A methionine, set among other nonpolar side chains and flanked by charged ones, marks the binding site on this target, a bacterial phosphocarrier protein. The binder is a helical minibinder of 74 residues. All structures and binding effects described here are computed, not measured.

Target sequence: MTEKVTRQLKIVNEKGLHARAAAKLVEVVEGFDATAEVSHNGQSASGDSIMGLLMLAAAKGSTIDVEIAGSDAEPLADAMAALVADRFGEDM

Starting binder: MSPIDQLARRLAILVLLMLENGISPDTAKRIVEKLIEGLSDEDKAVVMDAVETVIPHFLRRERRRERRRGKNNQ

Here is the predicted structure of the unmutated complex.
Amino acid sequence: MTEKVTRQLKIVNEKGLHARAAAKLVEVVEGFDATAEVSHNGQSASGDSIMGLLMLAAAKGSTIDVEIAGSDAEPLADAMAALVADRFGEDM
Amino acid sequence: MSPIDQLARRLAILVLLMLENGISPDTAKRIVEKLIEGLSDEDKAVVMDAVETVIPHFLRRERRRERRRGKNNQ
């Protein structure tokens, strides 16, 4: 049975979901036995697609919706939330 | 998002599209460098940082896709 987890994550870094942020998000997703679908403003992308994530254009202050499935769904959800809350590791 | 950050994001997407269509990383970088030649050195660095970030990610994903196809075709 595939476990599904949903989260709403607020973008708090100055540059939003830019190239470095998207790359880090993909790296996190790739570290778990799970898949993620990331949505913003009616558009969606796979969490392992850096181009898809960049196309979402999620800016500071916006919210992305994440749907996660797989045996590692819960720890992946927690890792994604932590990364976003940590401003993708950026100082601003 | 600042205008240069928006441009950098869009040009990184353009590079990814070029790579998907068989353009080499070196050629994709040269194309972007030409497109931004009129910008300040600071703005060029922002753009090229984004471009340099996505290229290795594309190449890593291509190696993963090749392994999956080989595995599935056995």
């Amino acid at each position: 049975m595939t476990e599904k987890v949903t989260r709403q994550l607020k973008i708090v870094n100055e540059k939003g979901l830019h190239a470095r942020a998207a790359a880090k998000l993909v790296e996190v997703v790739e570290g778990f036995d799970a898949t993620a679908e990331v949505s913003h403003n009616g558009q969606s992308a796979s969490g392992d697609s850096i181009m898809g994530l960049l196309m979402l254009a999620a800016a500071k202050g916006s919210t992305i919706d994440v749907e996660i499935a797989g045996s590692d769904a819960e720890p992946l959800a927690d890792a994604m939330a932590a990364l976003v809350a940590d401003r993708f590791g950026e100082d601003m | 998002m600042s205008p240069i950050d928006q441009l950098a994001r869009r040009l990184a997407i353009l590079v990814l599209l070029m790579l998907e269509n068989g353009i080499s990383p070196d050629t994709a970088k040269r194309i972007v460098e030409k497109l931004i030649e009129g910008l300040s050195d600071e703005d060029k660095a922002v753009v090229m940082d984004a471009v340099e970030t996505v290229i290795p990610h594309f190449l890593r994903r291509e190696r993963r896709r090749e392994r999956r196809r080989g595995k599935n075709n056995q």

The binder's first helix lies against target I50, M51, L54 and M55, while its third helix reaches target R20, E30 and D48. Mutations always refer to the binder.

## Round 1

Scoring L17K+E20D+D49G suggests much poorer binding. Binder L17 rests against target M51, which lysine only grazes, and D20 loses the faint touch that E20 has there. G49 gives up the salt bridge to target R20, and binder I13 also parts from M51. Nonpolar and ionic losses probably both contribute.

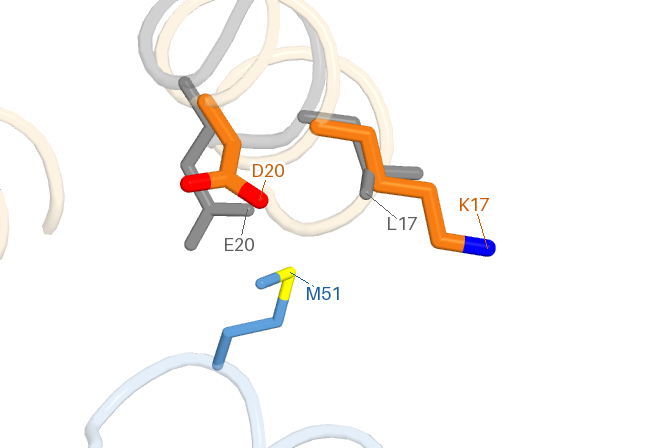
L17K and E20D near target M51, with old side chains gray, new ones orange and target residues blue. Dashes in these pictures mark polar contacts in a single prediction; the description keeps to bonds found in a majority of the models.

## Round 2

In this binder, D5W+L17F+E20Q reduces predicted binding. W5 still lies against target K15 but cannot keep the aspartate's salt bridge. Binder Q20 gains contact with target M51, whereas F17, although larger than leucine, hardly meets it.

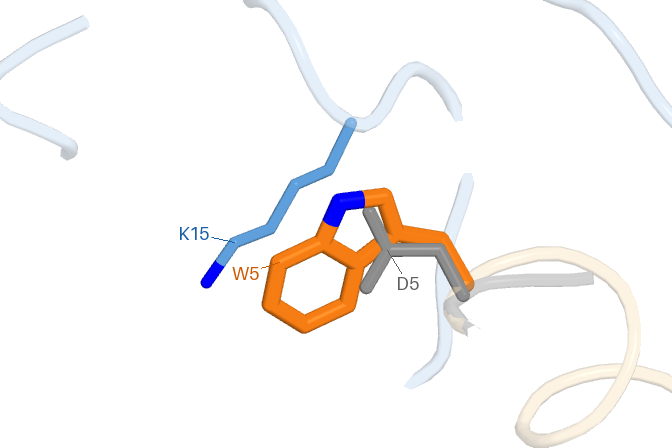
D5W beside target K15.

## Round 3

For D5L+R60H, the model expects binding to fall. L5 keeps the contact with target K15 without the charge pairing. H60, shorter than arginine and mostly neutral, loses the salt bridge to target E30. Either loss could account for the decline.

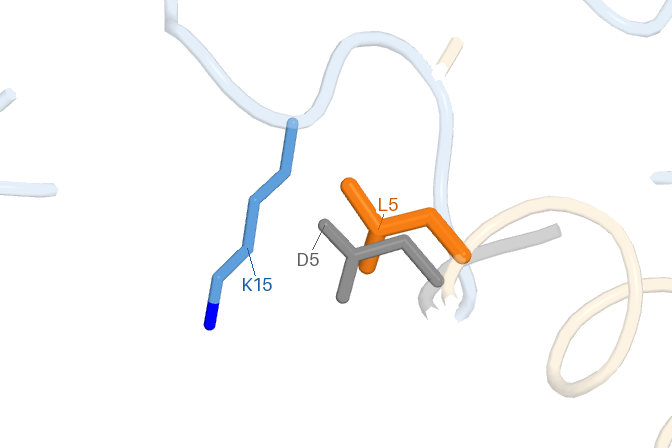
D5L beside target K15.

## Round 4

The predicted effect of L16I+R61H on binding is unfavorable. Binder L16 touches target I50 and M51, but the β-branched isoleucine reaches only M51. Binder R61 forms a salt bridge and a backbone hydrogen bond with target D48 and contacts S49. Histidine merely brushes target D48 and E30.

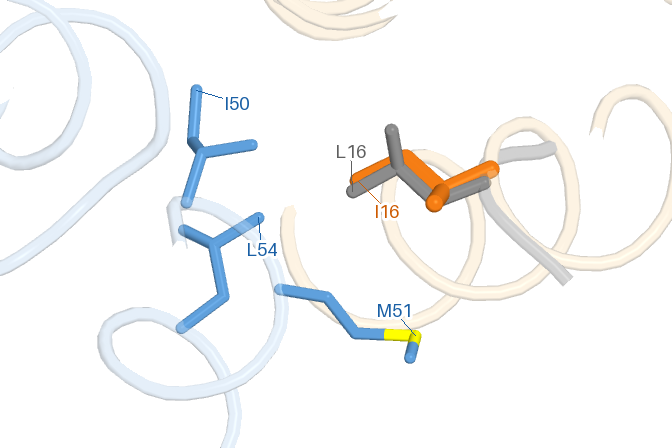
L16I with target I50, M51 and L54.

## Round 5

Carrying A12R+I13M+D49E, the modelled complex appears far less stable than the running best. No reliable placement emerges, so the new contacts are unknown. Binder A12 sits just at target L54, beside I13 on the nonpolar patch. A long, charged arginine may fit poorly there, though it is not tested alone.

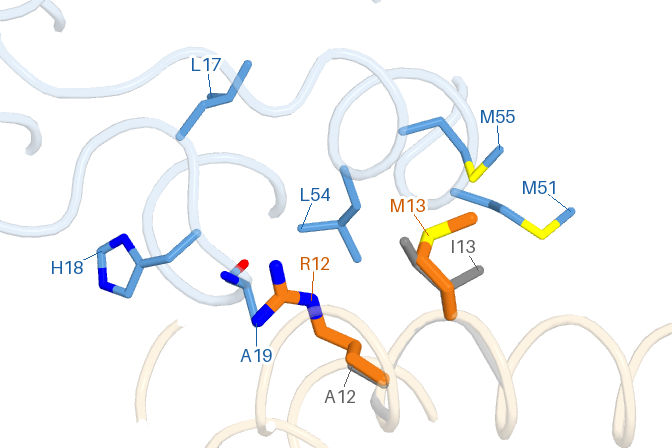
I13M and A12R laid onto the earlier design's pose, with target L17, H18, A19, M51, L54 and M55.

## Round 6

The L16E+H57Q+R60H variant is predicted to bind much less strongly than the running best, and its position on the target is uncertain. Binder L16 and H57 both ordinarily contact target I50, and R60 pairs with target E30. Burying a glutamate against I50 and M51 is one plausible cost.

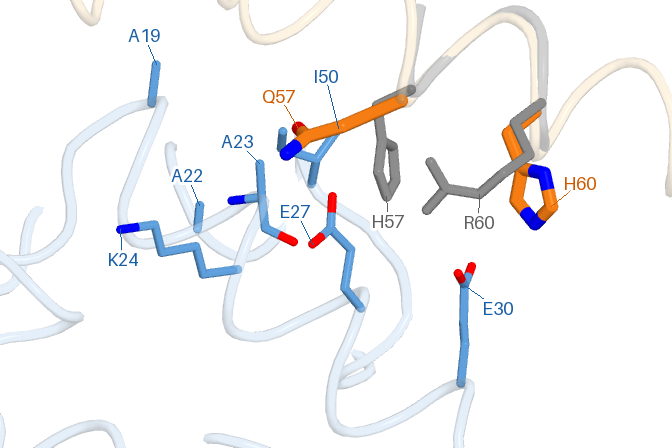
H57Q and R60H laid onto the earlier design's pose, with target residues including A23, E27, E30 and I50.

## Round 7

Scoring R9L+R64Q suggests poorer binding. Binder R9 lies along target L54 and A57 and donates a hydrogen bond to the L54 backbone. Leucine has no side-chain donor and keeps only the nonpolar contact with L54. Neutral Q64 loses the salt bridge to target E30.

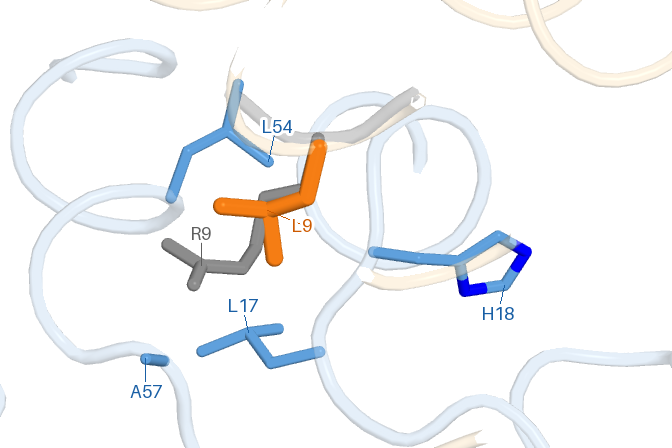
R9L with target L17, H18, L54 and A57.

## Round 8

In this binder, D5L+V46E boosts predicted binding. Binder V46 has no lasting contact, but E46 forms a salt bridge with target K15, while L5 stays against that lysine. Since D5L also appears in round 3, the likely difference is that K15 now keeps an acidic partner and binder R60 is retained. Binder M1 gains contact with target A59 and binder D49 settles against target R20, although binder R61 loses its salt bridge to target D48. This variant becomes the running best.

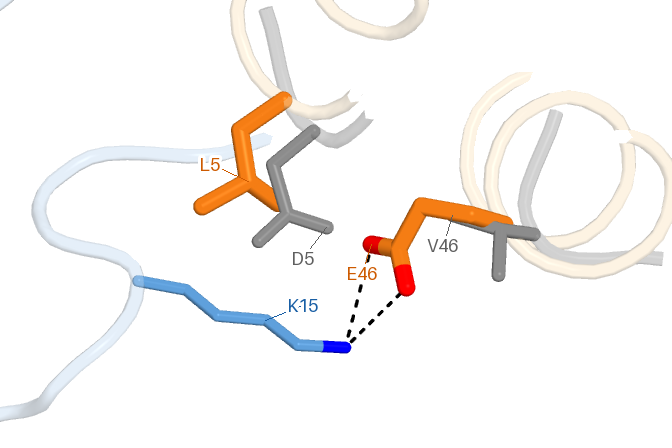
D5L and V46E around target K15.

## Round 9

For R9K+R64D, the model expects binding to fall sharply. K9 keeps the positive charge and touches target L54, but loses the backbone hydrogen bond and target A57, so charge alone seems not to replace arginine. D64 drops a now faint contact with target E30 and may repel it. Binder M1 also leaves target A59.

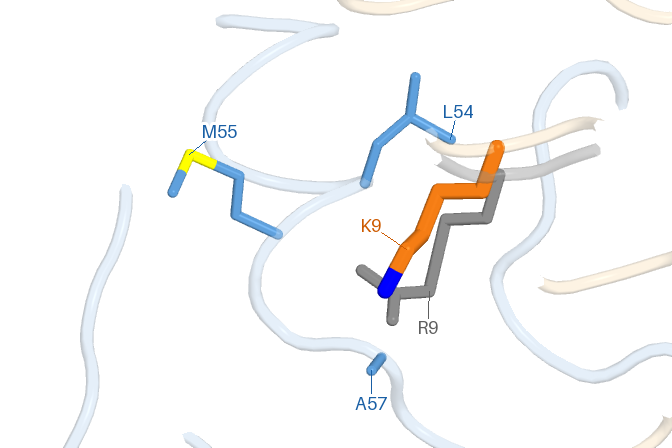
R9K with target L54, M55 and A57.

## Round 10

The computed verdict on I13M+L17W+D49E is unfavorable. M13 adds target M51 to its contacts with L54 and M55, and E49 pairs with target K15 as well as R20. These gains do not explain the decline. The visible loss is at W17, which, like lysine and phenylalanine earlier, only skims M51.

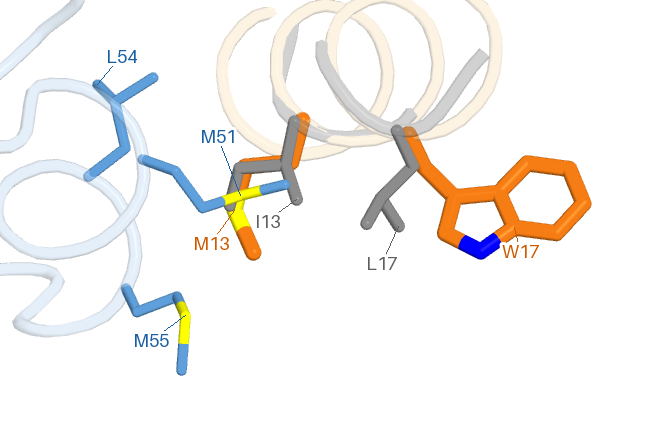
I13M and L17W with target M51, L54 and M55.

## Round 11

Carrying Q6N+M18Q+A50S, the modelled complex appears more stable than the running best. Binder positions 6 and 18 make no persistent target contact before or after, and S50 grazes target A19 just as alanine does. Binder V54 loses contact with target I50. The contacts do not explain the gain, and no single mutation can be credited. All three are carried forward in the new running best.

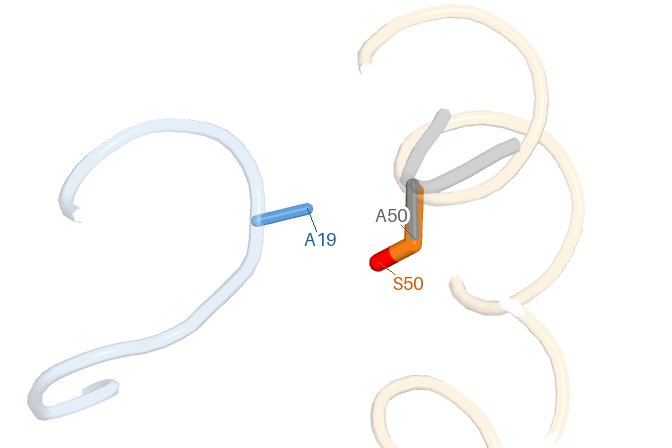
A50S beside target A19.

## Round 12

The E33D+P56K+H57Q variant is predicted to bind much less strongly than the running best, and it adopts a different pose. Binder H57 lies against target V26 and I50, whereas Q57 holds neither. D33 brushes target M55, and K56 finds no partner. Losing the ring may matter, but replacing a proline could also reshape the third helix.

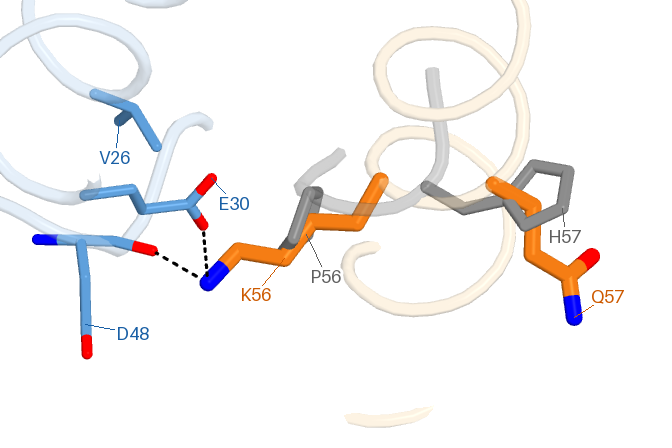
H57Q and P56K, with the old binder laid onto the new pose, near target V26, E30 and D48.

## Round 13

Scoring R61I+E66K suggests essentially unchanged binding. I61 gives up the arginine's salt bridge to target E30 and its hydrogen bond to the target D48 backbone. Binder position 66 stays clear of the target. Binder R60 picks up E30, which may compensate. Neither mutation is kept.

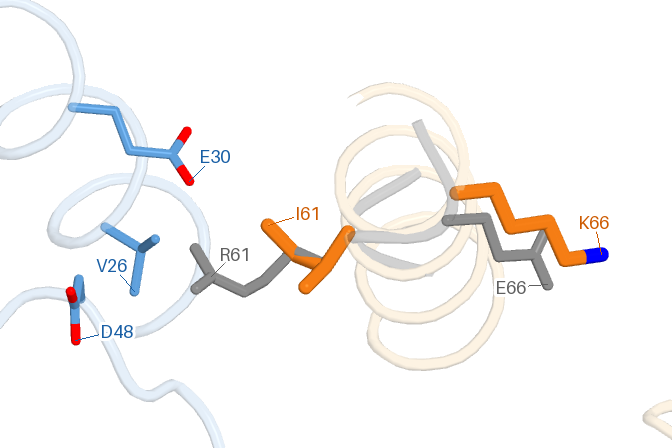
R61I and E66K with target V26, E30 and D48.

## Round 14

In this binder, R9Y+I13L+R61S greatly reduces predicted binding, leaving no dependable pose. Binder R9 and I13 together cover target M51, L54, M55 and A57. Because R61 can be replaced in round 13, the first-helix mutations are the likelier cause, although serine itself is not tested separately.

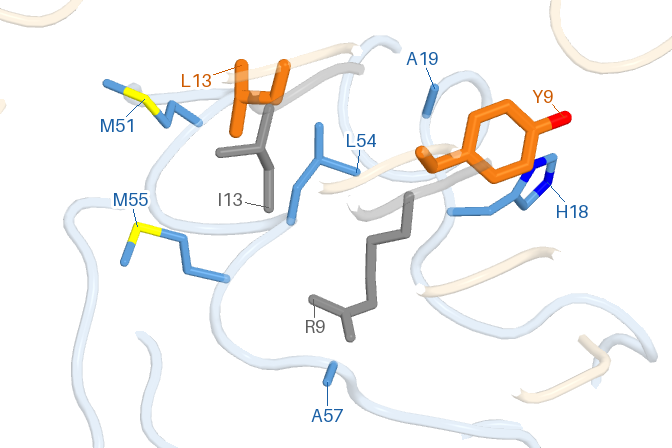
R9Y and I13L laid onto the earlier design's pose, with target H18, A19, M51, L54, M55 and A57.

## Round 15

For E46Y+H57Y+R64H, the model expects binding to hold. Y57 keeps target V26 and I50, adds A23 and E27, and hydrogen-bonds to E27. Y46 trades the salt bridge with target K15 for close contact and a hydrogen bond to target H18. Binder H64 and R61 lose their salt bridges to target E30, while R60 gains one. Binder V54 gains target A19 and I50, and binder D49 loosens against target R20. Gains and losses seem to cancel, and the running best stays.

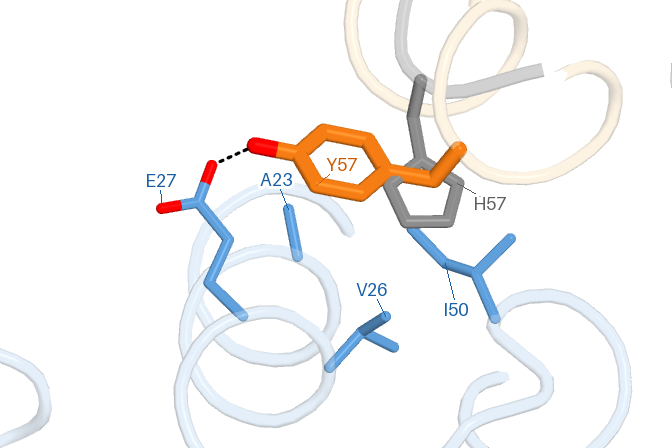
H57Y with target A23, V26, E27 and I50.

## Round 16

The predicted effect of L16M+S50V+R60N is strongly unfavorable, and the binder cannot be placed with confidence. The mutations replace the leucine on target I50 and M51, enlarge a small side chain beside target A19, and remove the arginine paired with target E27. Their separate effects are unresolved.

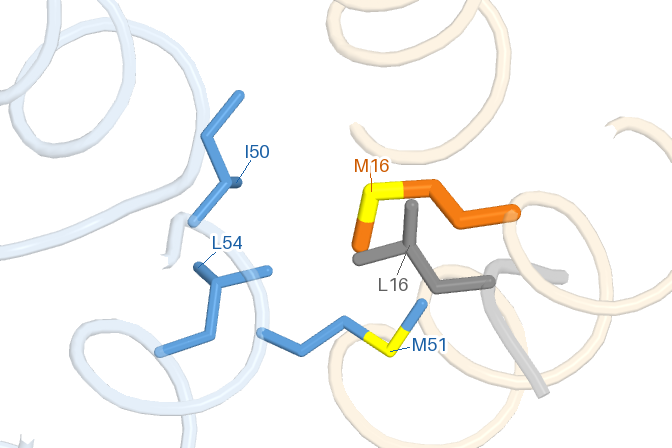
L16M with target I50, M51 and L54.

## What the predictions favor

The best design is that of round 11, carrying D5L+Q6N+M18Q+V46E+A50S. It is predicted to bind far better than the start, with a confidently modelled interface.

Final binder: MSPILNLARRLAILVLLQLENGISPDTAKRIVEKLIEGLSDEDKAEVMDSVETVIPHFLRRERRRERRRGKNNQ

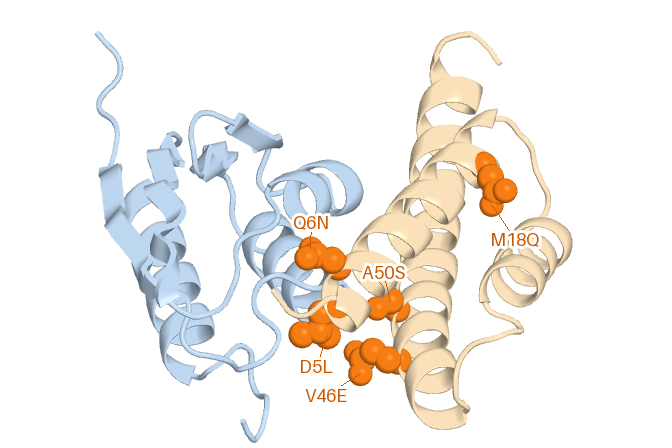
The whole final complex, with the target pale blue, the binder pale orange and side chains that differ from the start as orange spheres.

The predictions favor aliphatic side chains at binder I13, L16 and L17 over target I50, M51, L54 and M55, with arginine at position 9 to hydrogen-bond to the target L54 backbone. Every variant altering these positions fares worse, though always alongside other mutations. Binder position 57 suits a ring, histidine or tyrosine, against target V26 and I50, while binder T53 covers target A19 and R20.

Around this core, the predictions favor complementary charge. Binder D49 pairs with target R20, and E46 pairs with target K15 beside a nonpolar L5. Arginines at binder positions 60, 61 and 64 meet target E27 and E30. R61 or R64 appears replaceable when R60 takes over E30, whereas every variant lacking R60 declines. The changes to avoid are charges on the nonpolar patch, bulky aromatics at binder position 17, glutamine at 57, and removing a salt bridge with nothing to compensate.